User: The lone tryptophan of this target, a probable S-methyl-5'-thioinosine phosphorylase, sits on a helix at the site where a 65-residue minibinder is modelled.

Target sequence: MTVYAIIGGTGLTQLEGLNIRQSLPMNTPYGAPSGEIQIGDYAGREVMFLARHGHPHRLPPHQVNYRANIWALKQAGAEAILAVNAVGGIHPAMGTGHFCVPHDLVDYTSGRQHTFFADDLEEVTHIDFSYPYSEALRVRLVAALAAEGCAFSDRGVYACTQGPRLETVAEIIRLERDGCDIVGMTGMPEAALARELELEYACLALVVNPAAGKSTAVITMAEIEQALRDGMGKVKATLARVLSAS

Starting binder: MSIFELARPFIQASNRIFEASGGNPKSPIFREGIRRLEILRRRARESGNYEEAKREVEELAEKYR

Folding the sequences together gives this model.
Amino acid sequence: MTVYAIIGGTGLTQLEGLNIRQSLPMNTPYGAPSGEIQIGDYAGREVMFLARHGHPHRLPPHQVNYRANIWALKQAGAEAILAVNAVGGIHPAMGTGHFCVPHDLVDYTSGRQHTFFADDLEEVTHIDFSYPYSEALRVRLVAALAAEGCAFSDRGVYACTQGPRLETVAEIIRLERDGCDIVGMTGMPEAALARELELEYACLALVVNPAAGKSTAVITMAEIEQALRDGMGKVKATLARVLSAS
Amino acid sequence: MSIFELARPFIQASNRIFEASGGNPKSPIFREGIRRLEILRRRARESGNYEEAKREVEELAEKYR
Repeated sequence: MTVYAIIGGTGLTQLEGLNIRQSLPMNTPYGAPSGEIQIGDYAGREVMFLARHGHPHRLPPHQVNYRANIWALKQAGAEAILAVNAVGGIHPAMGTGHFCVPHDLVDYTSGRQHTFFADDLEEVTHIDFSYPYSEALRVRLVAALAAEGCAFSDRGVYACTQGPRLETVAEIIRLERDGCDIVGMTGMPEAALARELELEYACLALVVNPAAGKSTAVITMAEIEQALRDGMGKVKATLARVLSAS
Repeated sequence: MSIFELARPFIQASNRIFEASGGNPKSPIFREGIRRLEILRRRARESGNYEEAKREVEELAEKYR
């Protein structure tokens, strides 16, 4: 039986419906995780949950300790991670409220701690990262989204930017030229770190705003918050369906 | 016993190994201890004998006191 962990993003700082049996206070060699790992029953099985930005939401994307989070989940016994990310839509089919299960990514971040293997000069480790997401997990997420009747894309390229400011119109034009379909700030180094520890990893992305220049309206935090509120019920139902089908 | 009941023993063992290393993840003590711990994790998953796995993890952690 696969041990699932859910990493909640913006708008998902608690997993409503999780009957918590344990909360694991954590120390790691890589510092403090974003919070305690919550273990309990959800959708008829035990799962782990970690709020990427903390509870309450306090960590901006460039200050999340991704190494501590992934290390802690691995040591707790996680095997597969379902990561929830709020994103901007670049592709014209991916408007506010649309889901994406990305199949690939491009990392535009800088200065983040992106490997567990940086401090060992006796051995250099190069992981294979040709396909950054688990296809088996992606198939499960796609099936769950379809069964829930969500509007979604079963593929896409995730552009991970440094943040915390939103992107310029020129930056989004560059990302689009590079082949990116959605833009967020929290997809890397999380996916690569999961691969380094041999964890299966996939992303459930919720589009919460059009990317810069993709709408004539000014992007507001109120509109983003509304999109999160409107979409989180579907996020939770989708995750529940993945777990109950296992 | 479910595999989730191993979460706390494994975390405690990894923290003990780190403390014994002098707080240094580059240390041979840390690297060897974590390697041993991963072997126990893999064995537990393959066998499904989580009561034995818990005992083995706790025994490993005691070696680093």

How do the two fit together?

Model: All structures and binding effects here are predicted by computation, and none is measured in a laboratory.

The binder uses two of its three helices. On helix 1, Phe4 lies against the target's strand residues Val3, Ile39, Glu46, Val47 and Met48, while Ala7 and Ile11 meet target Ala76. On helix 2, Phe30 and Ile34 touch the tryptophan, target Trp71. Binder Arg41 hydrogen-bonds to target Lys74 and Gln75, and binder Glu38 and Arg45 form salt bridges with target Lys74 and Glu79, respectively.

Each variant adds binder mutations to the reference, the best design so far.

User: What does Ile3Leu+Phe4Ile+Ala7Ile do?

Model: Predicted affinity is about the same, so the start remains the reference. On helix 1, Leu3 still touches target Val3. Ile4 keeps only target Glu46 from the ring's broad footprint, while Ile7 leaves target Ala76 for Ile39 and Met48. The binder shifts, and its Asn15 gains a hydrogen bond to the backbone of target Pro25. Gains and losses may cancel.

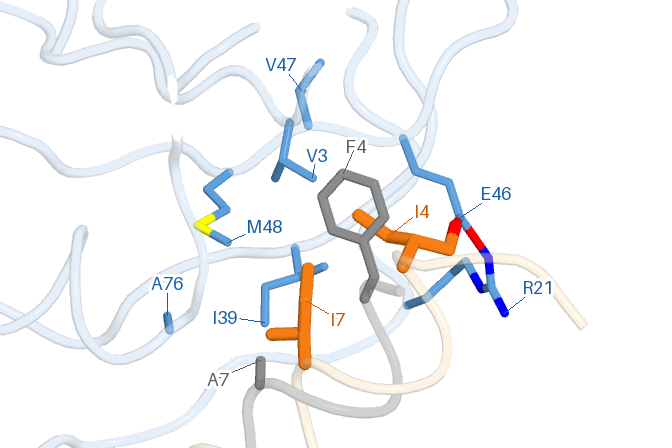
Phe4Ile+Ala7Ile near target Val3, Ile39, Glu46 and Met48, with old side chains gray, new ones orange and target residues blue. Only one of the repeated predictions is pictured each time, with dashes for its possible hydrogen bonds; the description keeps to bonds found in a majority of the models.

User: And Ala7Leu+Phe18Gln+Glu38Asp+Arg45Phe?

Model: It comes out far behind in the prediction. No reliable bound arrangement emerges, so only the old contacts offer clues. Phe45 cannot keep the salt bridge to target Glu79, Gln18 removes a ring from target Pro29, the shorter Asp38 may miss target Lys74, and Leu7 may crowd target Ala76.

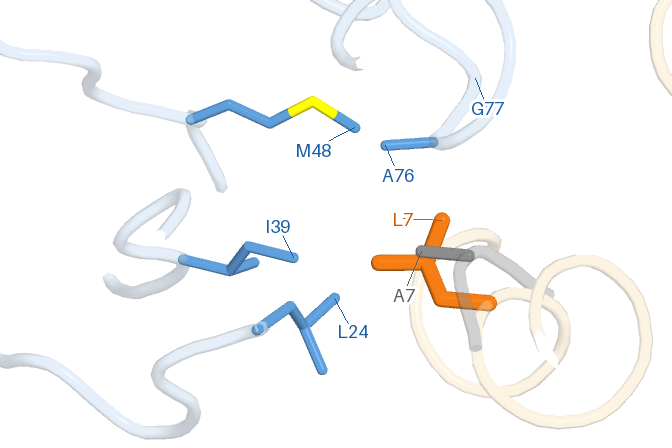
Ala7Leu with target Leu24, Ile39, Met48 and Ala76.

User: How does Phe4Ile+Ala7Ile+Arg41His fare?

Model: Its predicted affinity is lower. The binder moves, placing Ile4 against target Arg21, Gln22 and Ile39, with Ile7 on target Ala76. On helix 2, His41 only grazes target Gln75, where arginine makes hydrogen bonds, probably because histidine lacks the reach. Binder Ser2 also loses its bond to target Glu46.

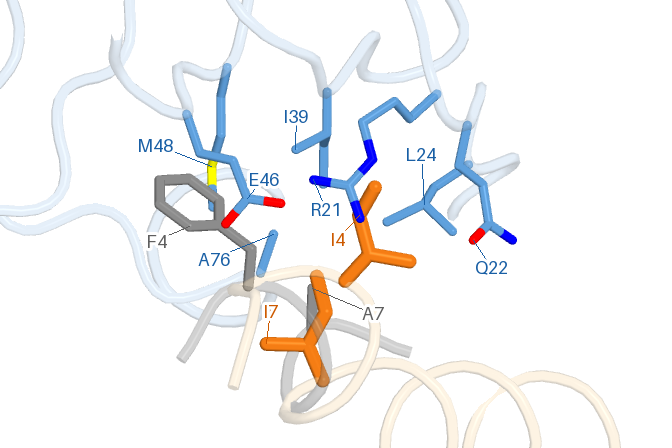
Phe4Ile+Ala7Ile beside target Arg21, Gln22, Ile39 and Ala76.

User: What about Arg31Tyr+Glu38Val+Glu59Ala?

Model: This variant comes out ahead in the prediction and becomes the reference. Helix 2 gives up the salt bridges from Arg31 to target Asp120 and from Glu38 to target Lys74, and neither replacement finds a lasting partner. Position 59, on helix 3, has none before or after. The contacts do not explain the gain, though those bridges appear dispensable.

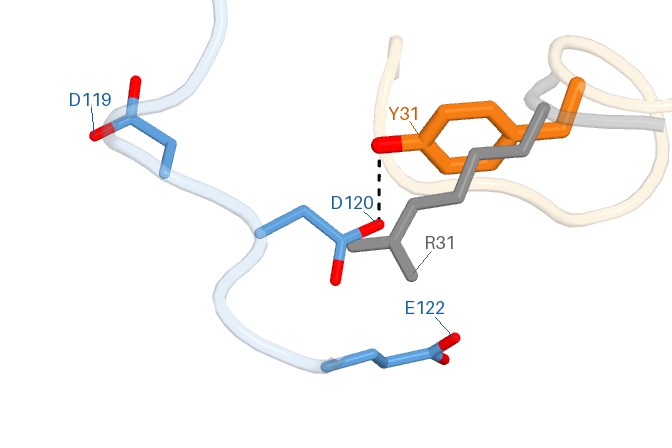
Arg31Tyr near target Asp119, Asp120 and Glu122.

User: What does Phe4Ile+Ala7Ile+Arg41His do on this reference?

Model: Predicted affinity is much lower, and the binder has no dependable placement. The set removes both the Phe4 ring from the target's strands and the arginine that bonds to the backbone of target Gln75. Weakening two anchors together may be the cause.

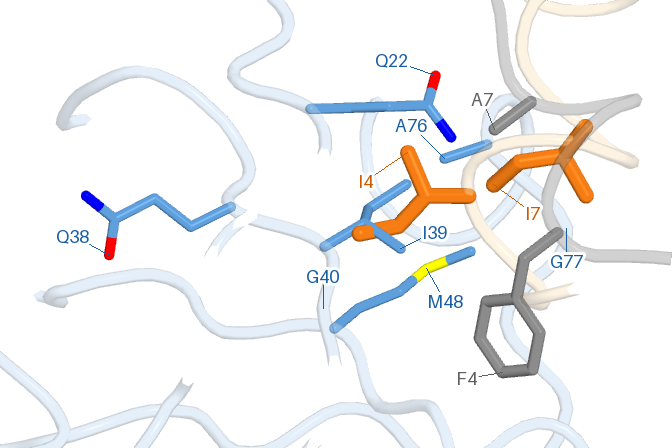
Phe4Ile+Ala7Ile, overlaid on the reference pose, with target Gln22, Ile39, Met48 and Ala76.

User: And Arg8Leu+Ser14Ala+Phe18Gln+Glu19Ser?

Model: It falls far behind in the prediction, without a trustworthy docked structure. Along the reference's helix 1, Arg8 rests on target Leu24, Ser14 brushes target Met26, Trp71 and Gln75, and Phe18 covers target Pro29. Binder Glu19 has no regular partner. Lost packing along this helix is plausible, but no single mutation can be blamed.

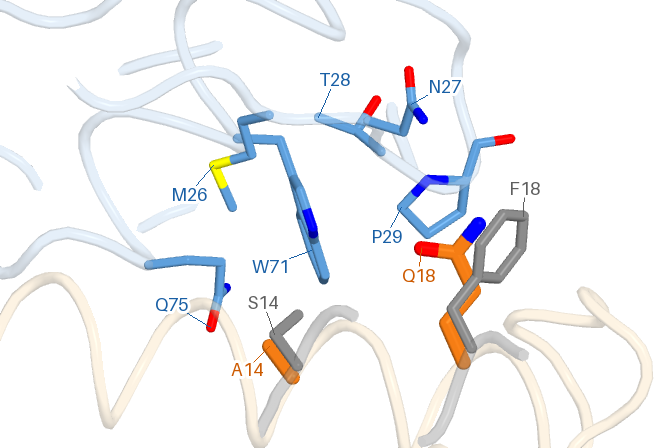
Ser14Ala+Phe18Gln among target Met26, Asn27, Pro29, Trp71 and Gln75.

User: What happens with Ser2Gly?

Model: Predicted affinity is far lower. Ser2, in the loop before helix 1, hydrogen-bonds to target Glu46, and glycine has no hydroxyl to offer that carboxylate. Binder Ile34 also loses contact with target Trp71. The missing bond and glycine's flexibility may together loosen the binder's seating.

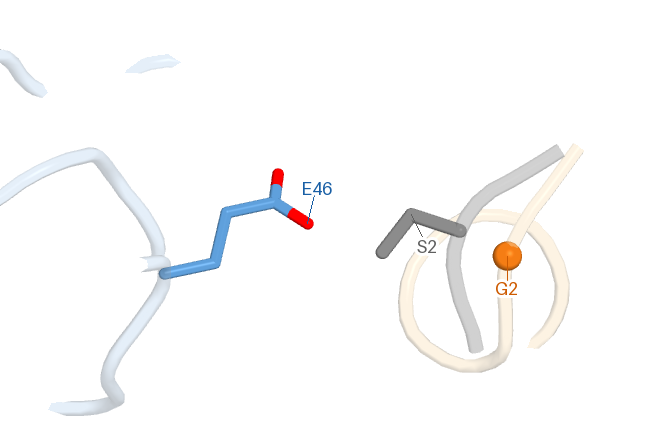
Ser2Gly beside target Glu46.

User: How about Arg8Lys+Leu37Ile+Arg41Lys?

Model: The prediction puts it far behind. Lys8 lets go of target Leu24, while Ile37, like leucine, only skims target Gln75. Lys41 keeps the bond to that glutamine's backbone but loses packing against target Gly77. The binder shifts, and its Phe4 leaves target Val3, Val47 and Met48, although its Ile3 picks up target Glu46 and Met48. Since charge is preserved, side-chain shape probably matters, perhaps that of arginine's flat guanidinium group.

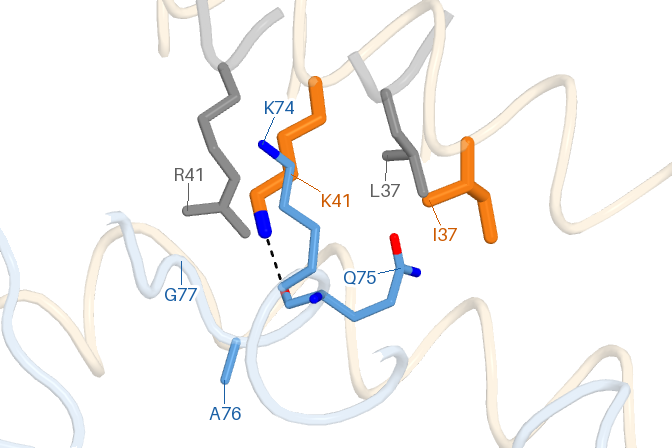
Leu37Ile+Arg41Lys with target Lys74, Gln75, Ala76 and Gly77.

User: What is the effect of Phe10Thr?

Model: Much lower predicted affinity, with no settled binding mode. Phe10, on helix 1, hardly reaches target Gln75, so direct contact does not account for this. The ring may support the binder's own fold, and the small, beta-branched threonine is also a poorer helix former.

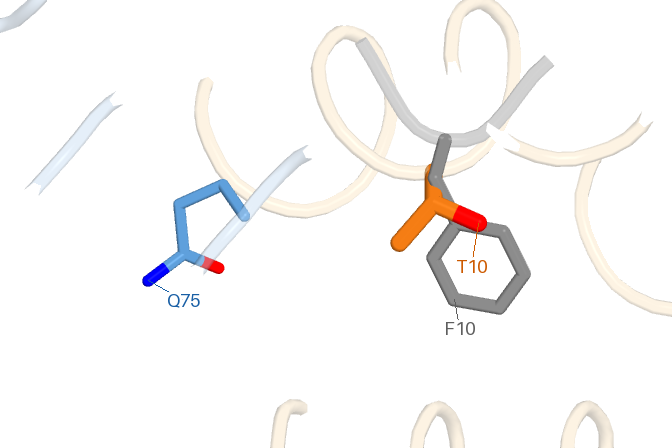
Phe10Thr near target Gln75.

User: And Ile3Leu+Ala7Ile+Arg45Gln+Ala61Lys?

Model: This one comes out far behind in the prediction and cannot be placed reliably. Neutral Gln45 cannot form the salt bridge to target Glu79, and Ile7 adds bulk beside target Ala76. Position 3 contacts target Val3 in the reference, while position 61, on helix 3, has no stable contact. Ile3Leu and Ala7Ile also occur in the variant that ties with the start, which casts suspicion on Arg45Gln without isolating it.

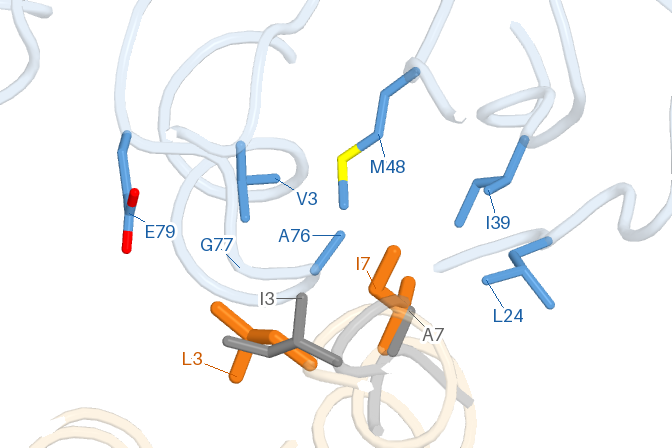
Ile3Leu+Ala7Ile, overlaid on the reference pose, with target Val3, Ile39, Met48 and Ala76.

User: Where does Ala7Arg+Tyr31Lys+Ile34Met+Arg42Glu land?

Model: Far behind in the prediction, with the bound geometry unresolved. Arg7 puts a long, charged chain where a methyl group meets target Ala76, and Met34 offers target Trp71 a more flexible partner. Either could hurt. Binder positions 31 and 42 have no persistent target contacts to lose.

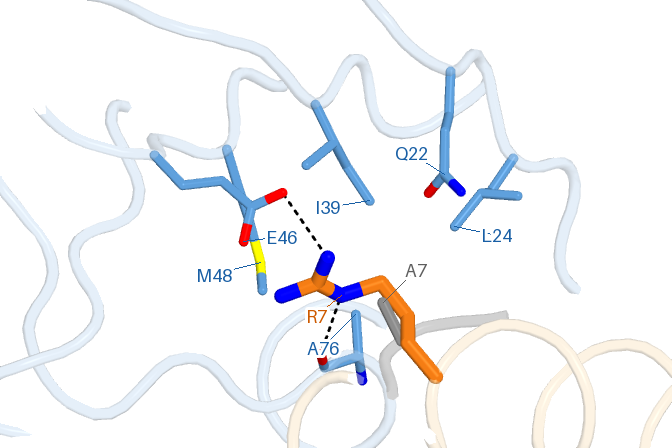
Ala7Arg among target Leu24, Ile39, Met48 and Ala76.

User: What happens with Ile34Phe?

Model: Predicted affinity is much higher, and this variant becomes the reference. On helix 2, isoleucine touches target Trp71, whereas phenylalanine spans both that residue and target Pro29. An aromatic face suits indole and proline rings, which likely explains the gain.

The binder also resettles. Its Ser14 meets target Met26 and bonds to the backbone of target Asn27, and its Asn15 bonds to the backbone of target Pro25. In exchange, binder Phe18 and Pro25 leave target Pro29, and binder Lys26 leaves target Asp119.

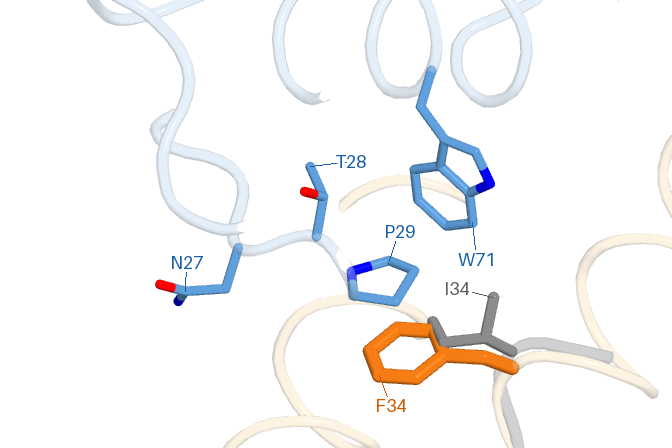
Ile34Phe, with the old binder overlaid on the new pose, beside target Asn27, Thr28, Pro29 and Trp71.

User: How does Phe18Ile+Phe34Lys+Val38Arg+Arg45Asn compare?

Model: Its predicted affinity is far lower, and no convincing complex forms. In the reference, Phe34 and Val38 both lie against target Trp71, so making them charged probably spoils a hydrophobic patch. Ile18 also removes the ring from target Asn27. Binder Arg45 now sits near the like-charged target Lys74, but any relief from replacing it is evidently outweighed.

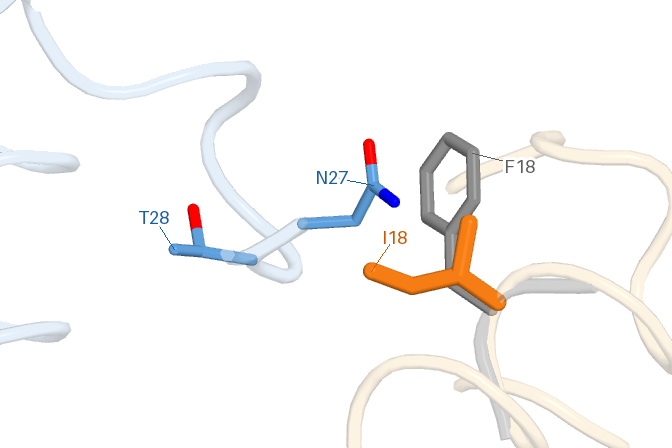
Phe18Ile, overlaid on the reference pose, with target Asn27 and Thr28.

User: And Phe4Ile+Ala7Ile+Arg41His, with Phe34 in place?

Model: It comes out far behind in the prediction, its position on the target uncertain. Here the reference's Arg41 bonds to the backbone of target Gln75 and Ala76, at a helix end where exposed carbonyls suit arginine. Histidine may be unable to do that, although the bulkier Ile7 and the loss of Phe4's strand packing could contribute.

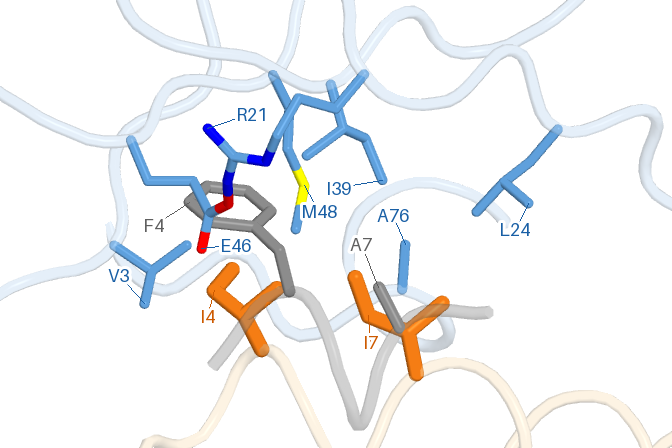
Phe4Ile+Ala7Ile near target Ile39, Glu46, Met48 and Ala76.

User: What about Phe4Ile+Phe18Tyr+Glu19Asn+Ala61Lys?

Model: Predicted affinity is higher, making this the reference. Ile4 keeps target Ile39 and trades target Glu46, Val47 and Met48 for Arg21 and Gln22. Tyr18 keeps a ring against target Asn27, while Asn19 and Lys61 make no lasting contact. No one mutation can take the credit, but Phe4Ile is evidently tolerated here, with Ala7 and Arg41 intact.

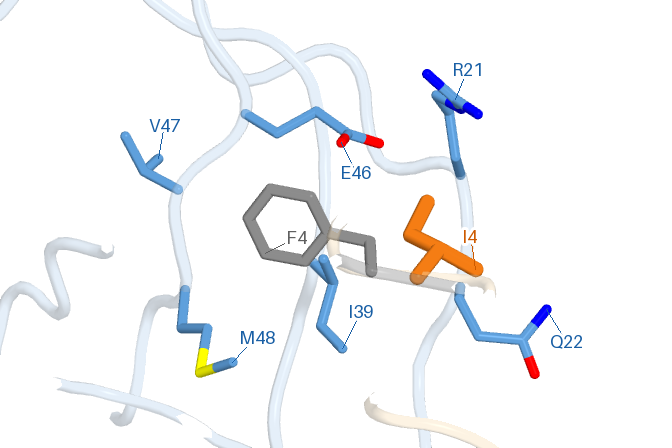
Phe4Ile among target Arg21, Gln22, Ile39, Glu46, Val47 and Met48.

User: Which design is best overall?

Model: The one carrying Phe4Ile+Phe18Tyr+Glu19Asn+Arg31Tyr+Ile34Phe+Glu38Val+Glu59Ala+Ala61Lys. It comes out far ahead of the start in the prediction, with a confidently modelled interface.

Final binder: MSIIELARPFIQASNRIYNASGGNPKSPIFYEGFRRLVILRRRARESGNYEEAKREVEALKEKYR

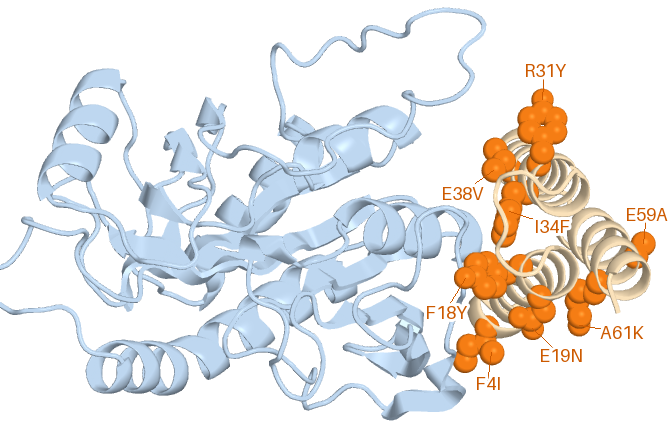
The whole final complex, with the target pale blue, the binder pale orange and side chains that differ from the start as orange spheres.

User: So what does this target want from a binder?

Model: The predictions favor hydrophobic cover over target Pro29 and Trp71, above all phenylalanine at binder position 34, flanked by Phe30 and Val38. They also favor keeping Arg41 against the backbone of target Gln75 and Ala76, though it never changes alone.

On helix 1, the favored pattern is hydrophobic side chains at 3, 4 and 11, a small alanine at 7, arginine at 8 and an aromatic ring at 18, with Ser14 and Asn15 bonding to the target loop from Pro25 to Asn27. These preferences rest on modelled contacts and combined mutations.

The clearest changes to avoid are Ser2Gly and Phe10Thr, each of which sharply lowers predicted affinity alone. Combinations that put positive charge at binder positions 7, 34 or 38, or replace Arg41 or Arg45, also come out behind in the prediction.